# Reading substitutions at a nanobody interface with RaiA

The target is the ribosome-associated translation inhibitor RaiA from the Parcubacteria group. The site is a surface formed by two helices and their neighbouring loops, and the binder is a nanobody (VHH). Every structure and outcome here is computed, and none has been confirmed by experiment.

Target sequence: MNIMISGKDFSLTPALKAFVEIKIQKLFHLAPSIQSAKVELDVDRNKHKGDIFRAEISVVMRGTALKAGDKSEHMQSAILRSIEKLSRRVTTLKEKNISSHKRQ

Starting nanobody: QVQLQESGGGLVQPGGSLRLSCAASGRTSSNNFMSWFRQAPGKEREFVAVALSGGGGTFYADSVQGRFTVSRDDAKNTVYLQMNSLKPEDTAVYYCAIVEFYSRGSVIDYWGQGTQVTVSS

Predicted complex (target, then binder):
Amino acid sequence: MNIMISGKDFSLTPALKAFVEIKIQKLFHLAPSIQSAKVELDVDRNKHKGDIFRAEISVVMRGTALKAGDKSEHMQSAILRSIEKLSRRVTTLKEKNISSHKRQ
Amino acid sequence: QVQLQESGGGLVQPGGSLRLSCAASGRTSSNNFMSWFRQAPGKEREFVAVALSGGGGTFYADSVQGRFTVSRDDAKNTVYLQMNSLKPEDTAVYYCAIVEFYSRGSVIDYWGQGTQVTVSS
């Protein structure tokens, strides 16, 4: 499995990277057809409060790119909500492919 | 600014249990991850478990899921790792790590010195 994680406008720490990897690996367990994942984490340094942490996650599944993102005052919330949104899209694509196959 | 002190390591037989503790001193925020990592001889440091602040939950590496439990006591700024059903493969130096998320957008890791856990008959 290929997981690429980057921090925009801040240094990605080892412990934060490990948290993201664990959560993304669970997504791979739910959908083994995922080929790769990219995670971009960001901080809005022009704000001092509010939803300053951002996460955006994209996956490639059977040649199709799926993307989800979120913002929060807590980095873990941005990451987890993005994964939840992405998990729903992955599930929908899996079910759509099964239905299309049955029609043929 | 944050200092971490691990304790609770030692020698134990396979199937045994240990409880690790890590106390944080200095200025901590209310927005952090308290986590455990381990490093076996000749291997890279690997993630074990994390407890998120604010009731955000706990998460584990697959290799320890169901055997290890991480918890935190925010009043004492302490994170714990209860290790049950220990295996020789769990032998490593265990490190406490805290990721602080500061209000100005800084993200900083603090690391402890490590405590040895040895599982051998």

Residues are numbered sequentially along each chain, with no antibody scheme. At the start, the nanobody lays Phe33 (CDR1), Phe37 and Phe47 (framework), and Leu52 and Phe59 (CDR2) along the target helix bearing Ala15, Phe19 and Ile22. CDR3 covers the beginning of that helix and nearby loops. Each variant is made from the running best and compared with it.

## 1. N31L+F33N

Predicted binding after N31L+F33N is far weaker. In the starting CDR1, Asn31 hydrogen-bonds to the target's His74, while Phe33 rests against target Leu16, Phe19 and Gln76. The variant has no reliable pose. Leucine's side chain cannot form that hydrogen bond, and asparagine offers much less nonpolar surface than phenylalanine, so either substitution could be responsible.

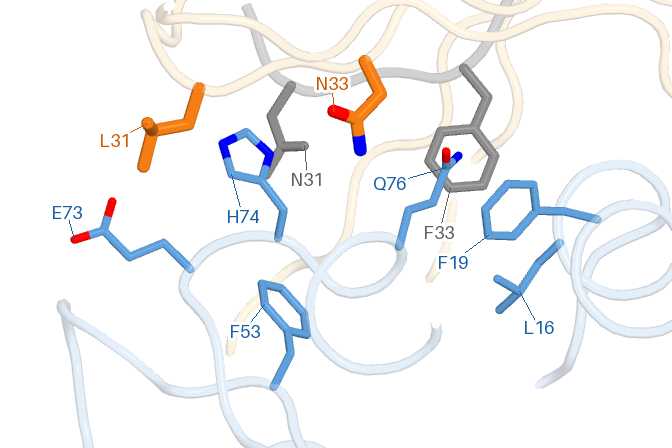
N31L+F33N, with old side chains in gray, new ones in orange, and target residues including Leu16, Phe19 and His74 in blue. Throughout, dashed lines are the polar contacts of just the one model drawn; the text follows the consensus of the predictions, so the two can differ.

## 2. N31S+Y102H

Variant N31S+Y102H gives a loss in predicted affinity. Ser31 keeps the hydrogen bond to target His74 and adds one to Gln76, while CDR3 position 102 only grazes target Phe53 with either ring. Elsewhere, binder Ser53 gains a bond to target Gln76, but binder Leu52 and Phe101 lose their packing with Gln76 and Phe53, respectively. The lost packing may outweigh the added bonds.

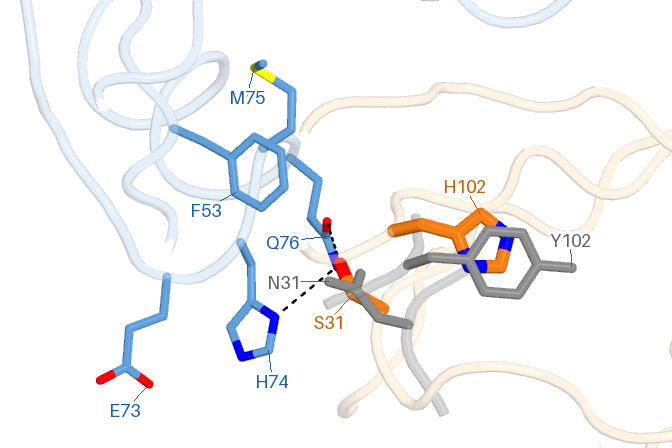
N31S+Y102H beside target Phe53, His74 and Gln76.

## 3. N31Y+V99F

By the model's reckoning, N31Y+V99F is a far weaker binder than the running best. Large rings replace both Asn31, the partner of target His74, and CDR3's Val99, which sits against target Ala15. Crowding against the helix is plausible, but the complex is too uncertain to show it or to separate the substitutions.

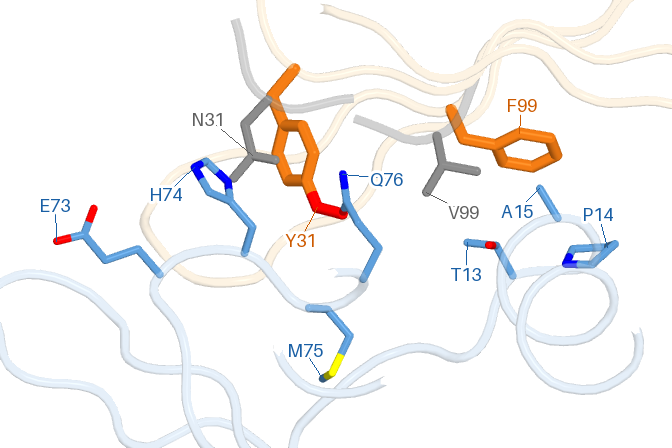
N31Y+V99F with target Thr13, Ala15 and His74.

## 4. V99L+F101Y

For V99L+F101Y, the computed verdict is a large loss. Before the change, CDR3's Val99 meets target Ala15, and Phe101 occupies a nonpolar patch of target Leu16, Phe53 and Met75. No dependable arrangement emerges afterwards. Leucine may be too bulky, or tyrosine's hydroxyl may be buried without a partner.

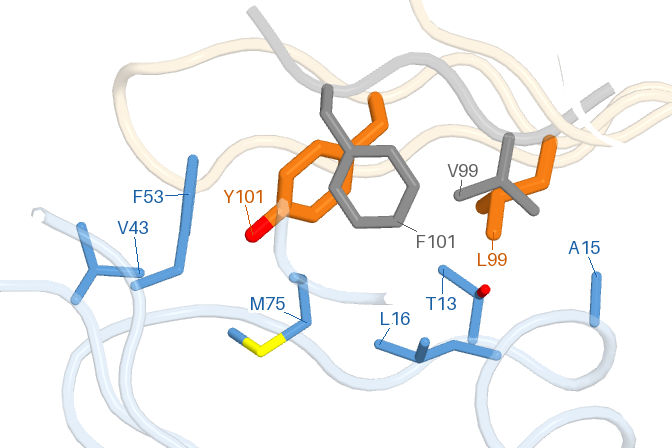
V99L+F101Y with target Ala15, Leu16, Phe53 and Met75.

## 5. F33Y+D109S

F33Y+D109S is worth a look, because it is predicted to impair binding severely. It adds a hydroxyl to the binder ring lying against target Leu16 and Phe19. It also removes CDR3's Asp109, which hydrogen-bonds to target Thr13 and the backbone of Ala15. Serine may be too short to bridge those partners, though there is no trustworthy pose to check.

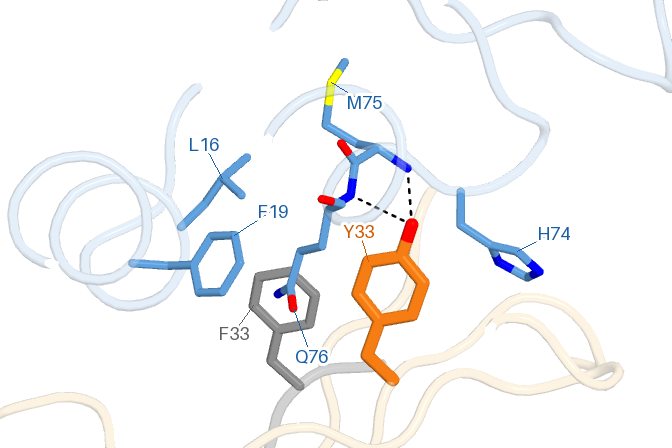
F33Y beside target Leu16, Phe19 and Gln76.

## 6. F59W+G105M

The modelled interface after F59W+G105M is plausibly much less stable. In the running best, CDR2's Phe59 lies against target Phe19 and Lys23, and CDR3's Gly105 skims target Val43 and Ile52. Both substitutions add bulk, and the nanobody can no longer be placed with confidence. This pair alone cannot tell us which matters more.

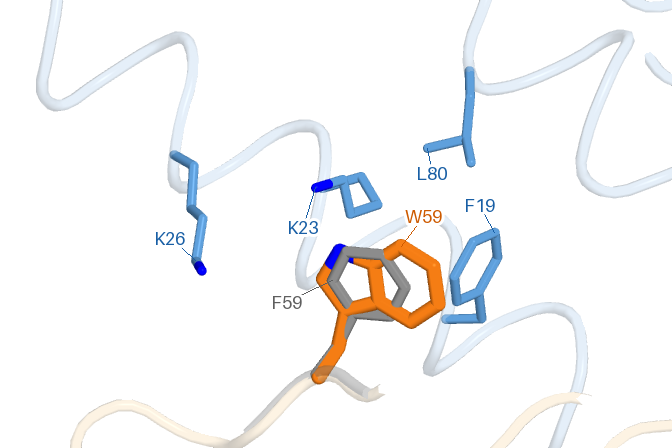
F59W, with the variant laid onto the earlier design's pose, near target Phe19, Lys23 and Leu80.

## 7. G105M

Binding after G105M alone is predicted to be weaker. Methionine packs against target Val43 and Arg45, where glycine offered little, yet binder Phe101 loses contact with target Phe53. The new side chain may shift CDR3 at the expense of existing packing. The loss is milder than in variant 6, suggesting that F59W adds harm there.

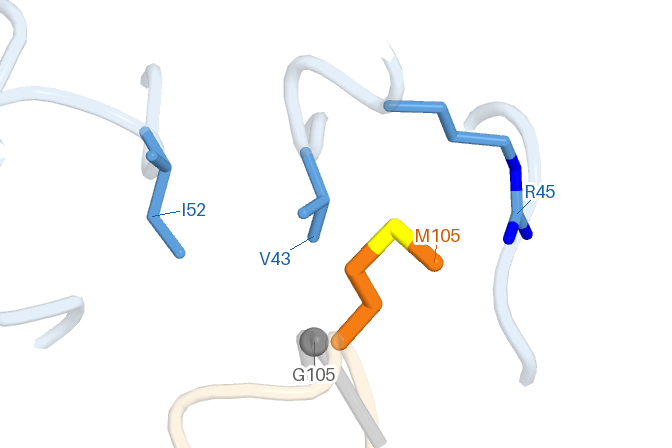
G105M beside target Val43, Arg45 and Ile52.

## 8. L52N

Variant L52N brings a large drop in predicted affinity. CDR2's Leu52 touches both Phe19 and Gln76 of the target, whereas asparagine keeps only Gln76. New CDR3 contacts with target Arg45 and Thr13 do not compensate. Because the two side chains are similar in size, the likely cause is the loss of nonpolar cover for Phe19. The starting design is still the running best.

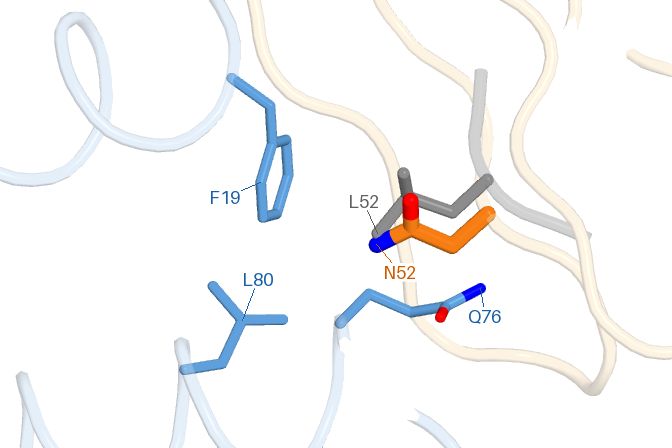
L52N with target Phe19, Gln76 and Leu80.

## 9. N31Q+S103P

The model rates N31Q+S103P a stronger binder than the running best. Gln31 trades the hydrogen bond to target His74 for bonds to the backbone of Glu73 and Met75, and leans against His74. CDR3 position 103 stays at the margin, near target Ile52. Glutamine's reach or proline's stiffening of the loop could explain the gain. Both are carried forward.

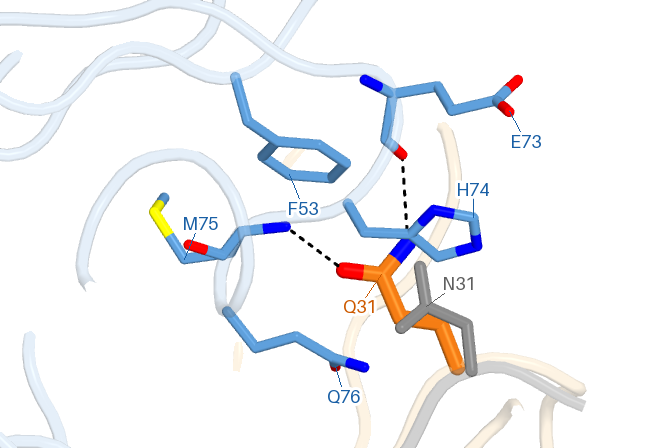
N31Q beside target Glu73, His74 and Met75.

## 10. D109W

The predicted verdict on D109W is a large loss. Binder Asp109 fits against target Thr13 and Ala15 and hydrogen-bonds to both, while the tryptophan variant finds no convincing pose. Backbone NH groups are exposed at the start of a helix, which suits a small carboxylate. A bulky indole probably cannot fill that role.

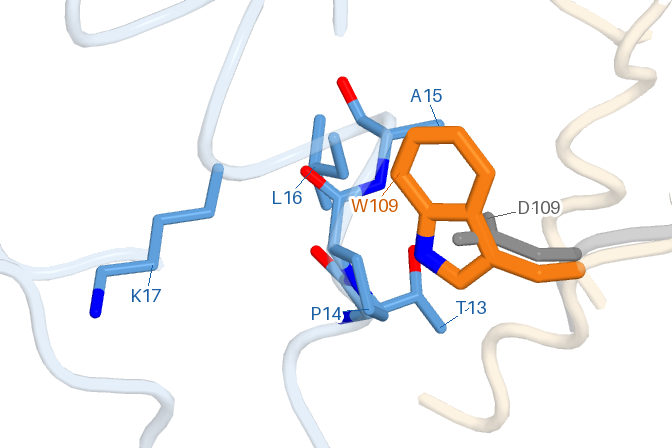
D109W, with the variant laid onto the earlier design's pose, near target Thr13, Pro14 and Ala15.

## 11. L52N+F101M

L52N+F101M deserves attention because it sharply impairs modelled binding. It replaces the binder leucine covering target Phe19 and the ring touching target Leu16 and Met75, leaving the binding mode unresolved. L52N already causes a large loss alone, so this variant says little about methionine at 101.

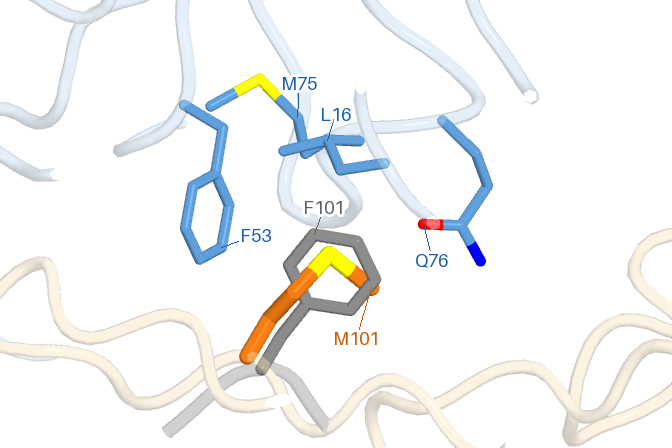
F101M with target Leu16, Phe53 and Met75.

## 12. V99T

After V99T, the predicted interface is plausibly more stable. Binder Val99 presses against target Ala15, whereas threonine only brushes Ala15 and Thr13. Binder Phe33 gains contact with Ala15 and leaves target Gln76, and binder Gln31 loses its bonds to the target backbone.

The contacts do not readily explain the gain. Threonine keeps valine's branched shape but adds a hydroxyl, which may suit the polar surroundings of target Thr13. V99T joins the running best.

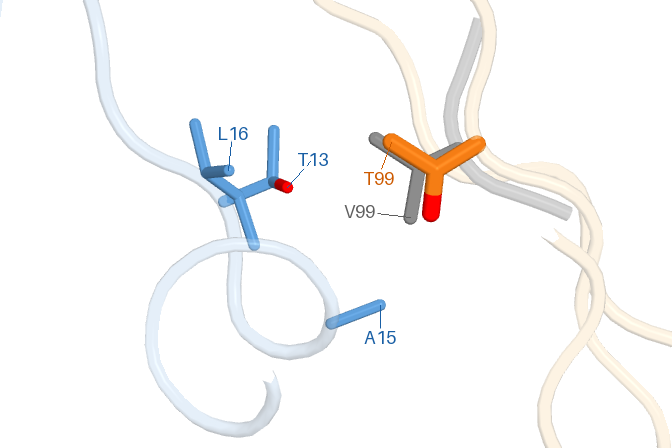
V99T beside target Thr13, Ala15 and Leu16.

## 13. S29F+Q31N

Expected binding after S29F+Q31N is stronger. Gln31 by now only rests against target His74. The restored asparagine keeps that contact and hydrogen-bonds to both His74 and the backbone of Glu73. Binder Val50 also takes over from Phe33 against target Phe19. CDR1 position 29 has no lasting target contact before or after, so the new bonds are a tempting explanation, but an indirect effect of Phe29 remains possible. Both substitutions are kept.

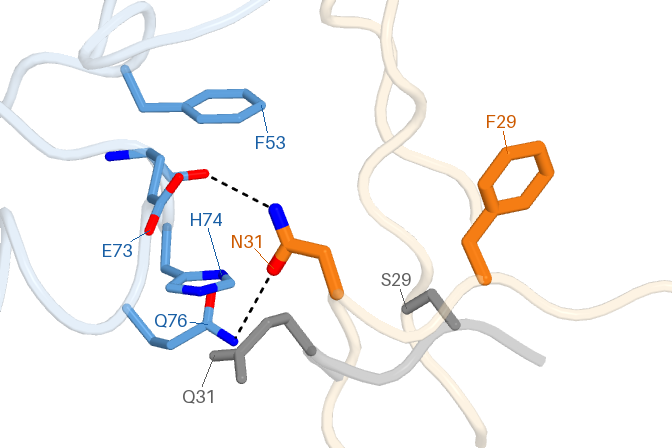
S29F+Q31N with target Glu73, His74 and Gln76.

## 14. N31M+F101M

Variant N31M+F101M leads to a large loss of predicted affinity. Met31 still touches target His74 but forms neither of asparagine's hydrogen bonds. Met101 keeps target Met75 and reaches Phe10, giving up Leu16 and Phe53. New bonds from the CDR3 backbone to target Ser11 do not rescue the design. Losing the amide, the ring or both could account for this.

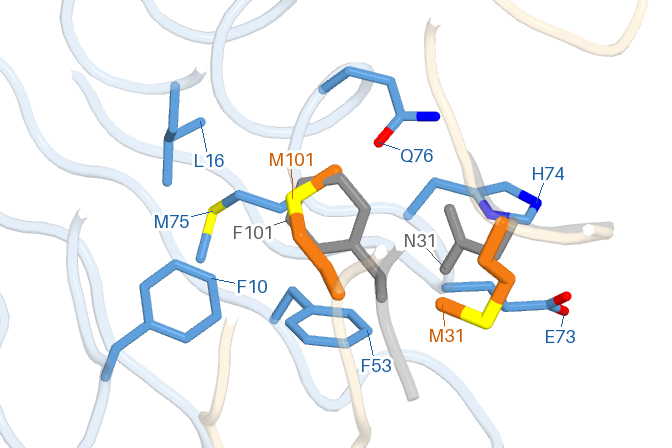
N31M+F101M with target Phe10, Leu16, Phe53, His74 and Met75.

## 15. F101L+D109I

As the model sees it, F101L+D109I binds far more weakly than the running best. Leucine offers less surface than Phe101 to target Leu16, Phe53 and Met75, and isoleucine cannot reproduce Asp109's bonds to target Thr13 and Ala15. With no credible pose, their shares of the loss are unknown.

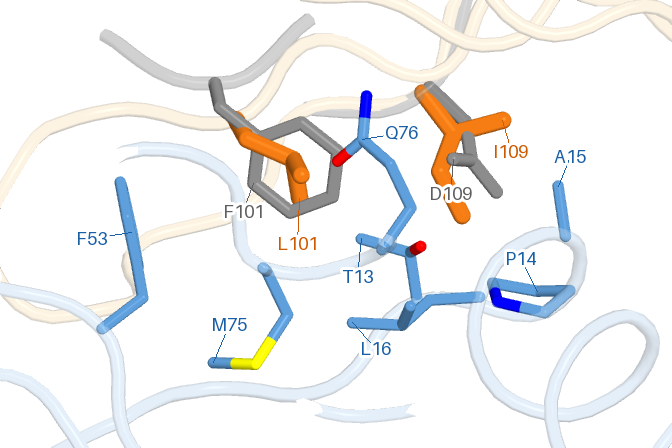
F101L+D109I, with the variant laid onto the earlier design's pose, near target Thr13, Ala15, Leu16 and Phe53.

## 16. F29S+P103S

On F29S+P103S, the computed verdict is roughly neutral. Both binder positions return to their original serines. Position 29 still makes no persistent contact, and 103 remains at the fringe of target His48 and Ile52. The running best keeps Phe29 and Pro103, but the pair appears dispensable here, although each arrived in an improved variant.

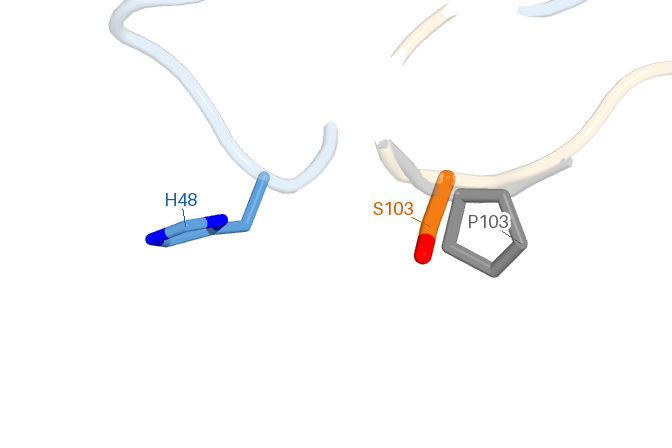
P103S near target His48.

## 17. V107T+D109W

V107T+D109W merits a look, because it greatly weakens predicted binding. CDR3's Val107 lies against target Phe10 and Thr13, which threonine hardly reaches. Trp109 settles against target Thr13 and Pro14 without aspartate's hydrogen bonds. D109W alone is already very costly in variant 10, so it could explain this result, leaving V107T's effect uncertain.

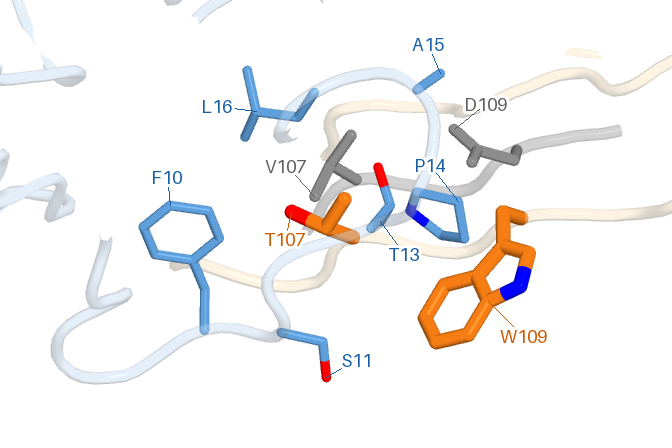
V107T+D109W with target Phe10, Thr13, Pro14 and Ala15.

## 18. L52A+G105K

With L52A+G105K, the computed interface is plausibly far less stable. Lys105 turns glycine's glancing contacts into salt bridges with target Asp9 and Asp42 and packing with Phe10. Ala52, like Asn52 earlier, keeps target Gln76 but loses Phe19. That lost packing may outweigh the salt bridges, and replacing glycine may also strain CDR3. Neither substitution is kept.

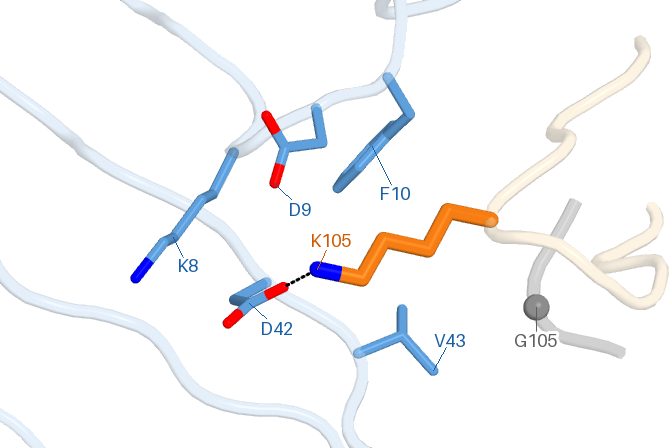
G105K, with the old binder laid onto the new pose, near target Asp9, Phe10 and Asp42.

## The final design

The overall best is variant 13, which differs from the start by S29F+V99T+S103P and is predicted to bind far better.

Final nanobody: QVQLQESGGGLVQPGGSLRLSCAASGRTFSNNFMSWFRQAPGKEREFVAVALSGGGGTFYADSVQGRFTVSRDDAKNTVYLQMNSLKPEDTAVYYCAITEFYPRGSVIDYWGQGTQVTVSS

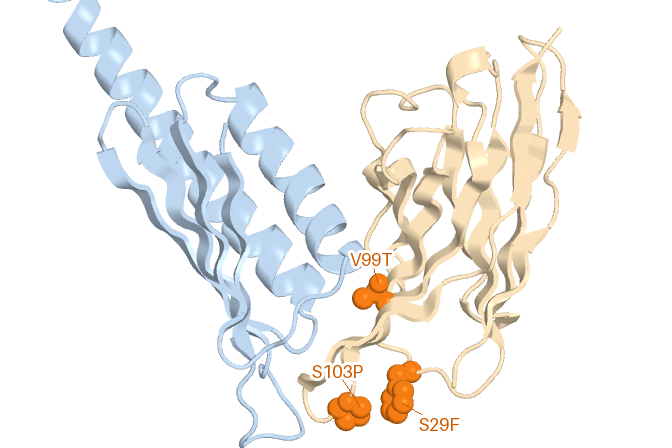
The whole final complex, with the target in pale blue, the binder in pale orange and the side chains that differ from the start as orange spheres.

Variant 16 differs from the start only by V99T and fares about as well, which suggests that this substitution supplies most of the net gain.

## What RaiA wants from a binder

The predictions favor a nonpolar face with hydrogen bonds at its edges. Binder Phe33, Phe37, Phe47, Val50, Leu52 and Phe59 cover the target helix from Ala15 to Lys23, although positions 37, 47 and 50 are untested. The clearest preference there is for a hydrophobic side chain at 52 long enough to reach target Phe19. Phe101 appears well suited to target Leu16, Phe53 and Met75, though it is never replaced alone.

At the edges, the predictions favor aspartate at binder position 109, facing target Thr13 and the Ala15 backbone, and a compact, polar threonine at 99. At 31 they lean toward an amide that can hydrogen-bond to the target loop around His74.

They argue against tryptophan at 109 and probably at 59, and against long side chains in place of Gly105. Larger residues at 99 and hydrophobic ones at 31 also fare poorly, though only tested in pairs. Above all, they discourage giving up the packing on target Phe19 or the bonds at Thr13 and Ala15 in exchange for new contacts at the rim.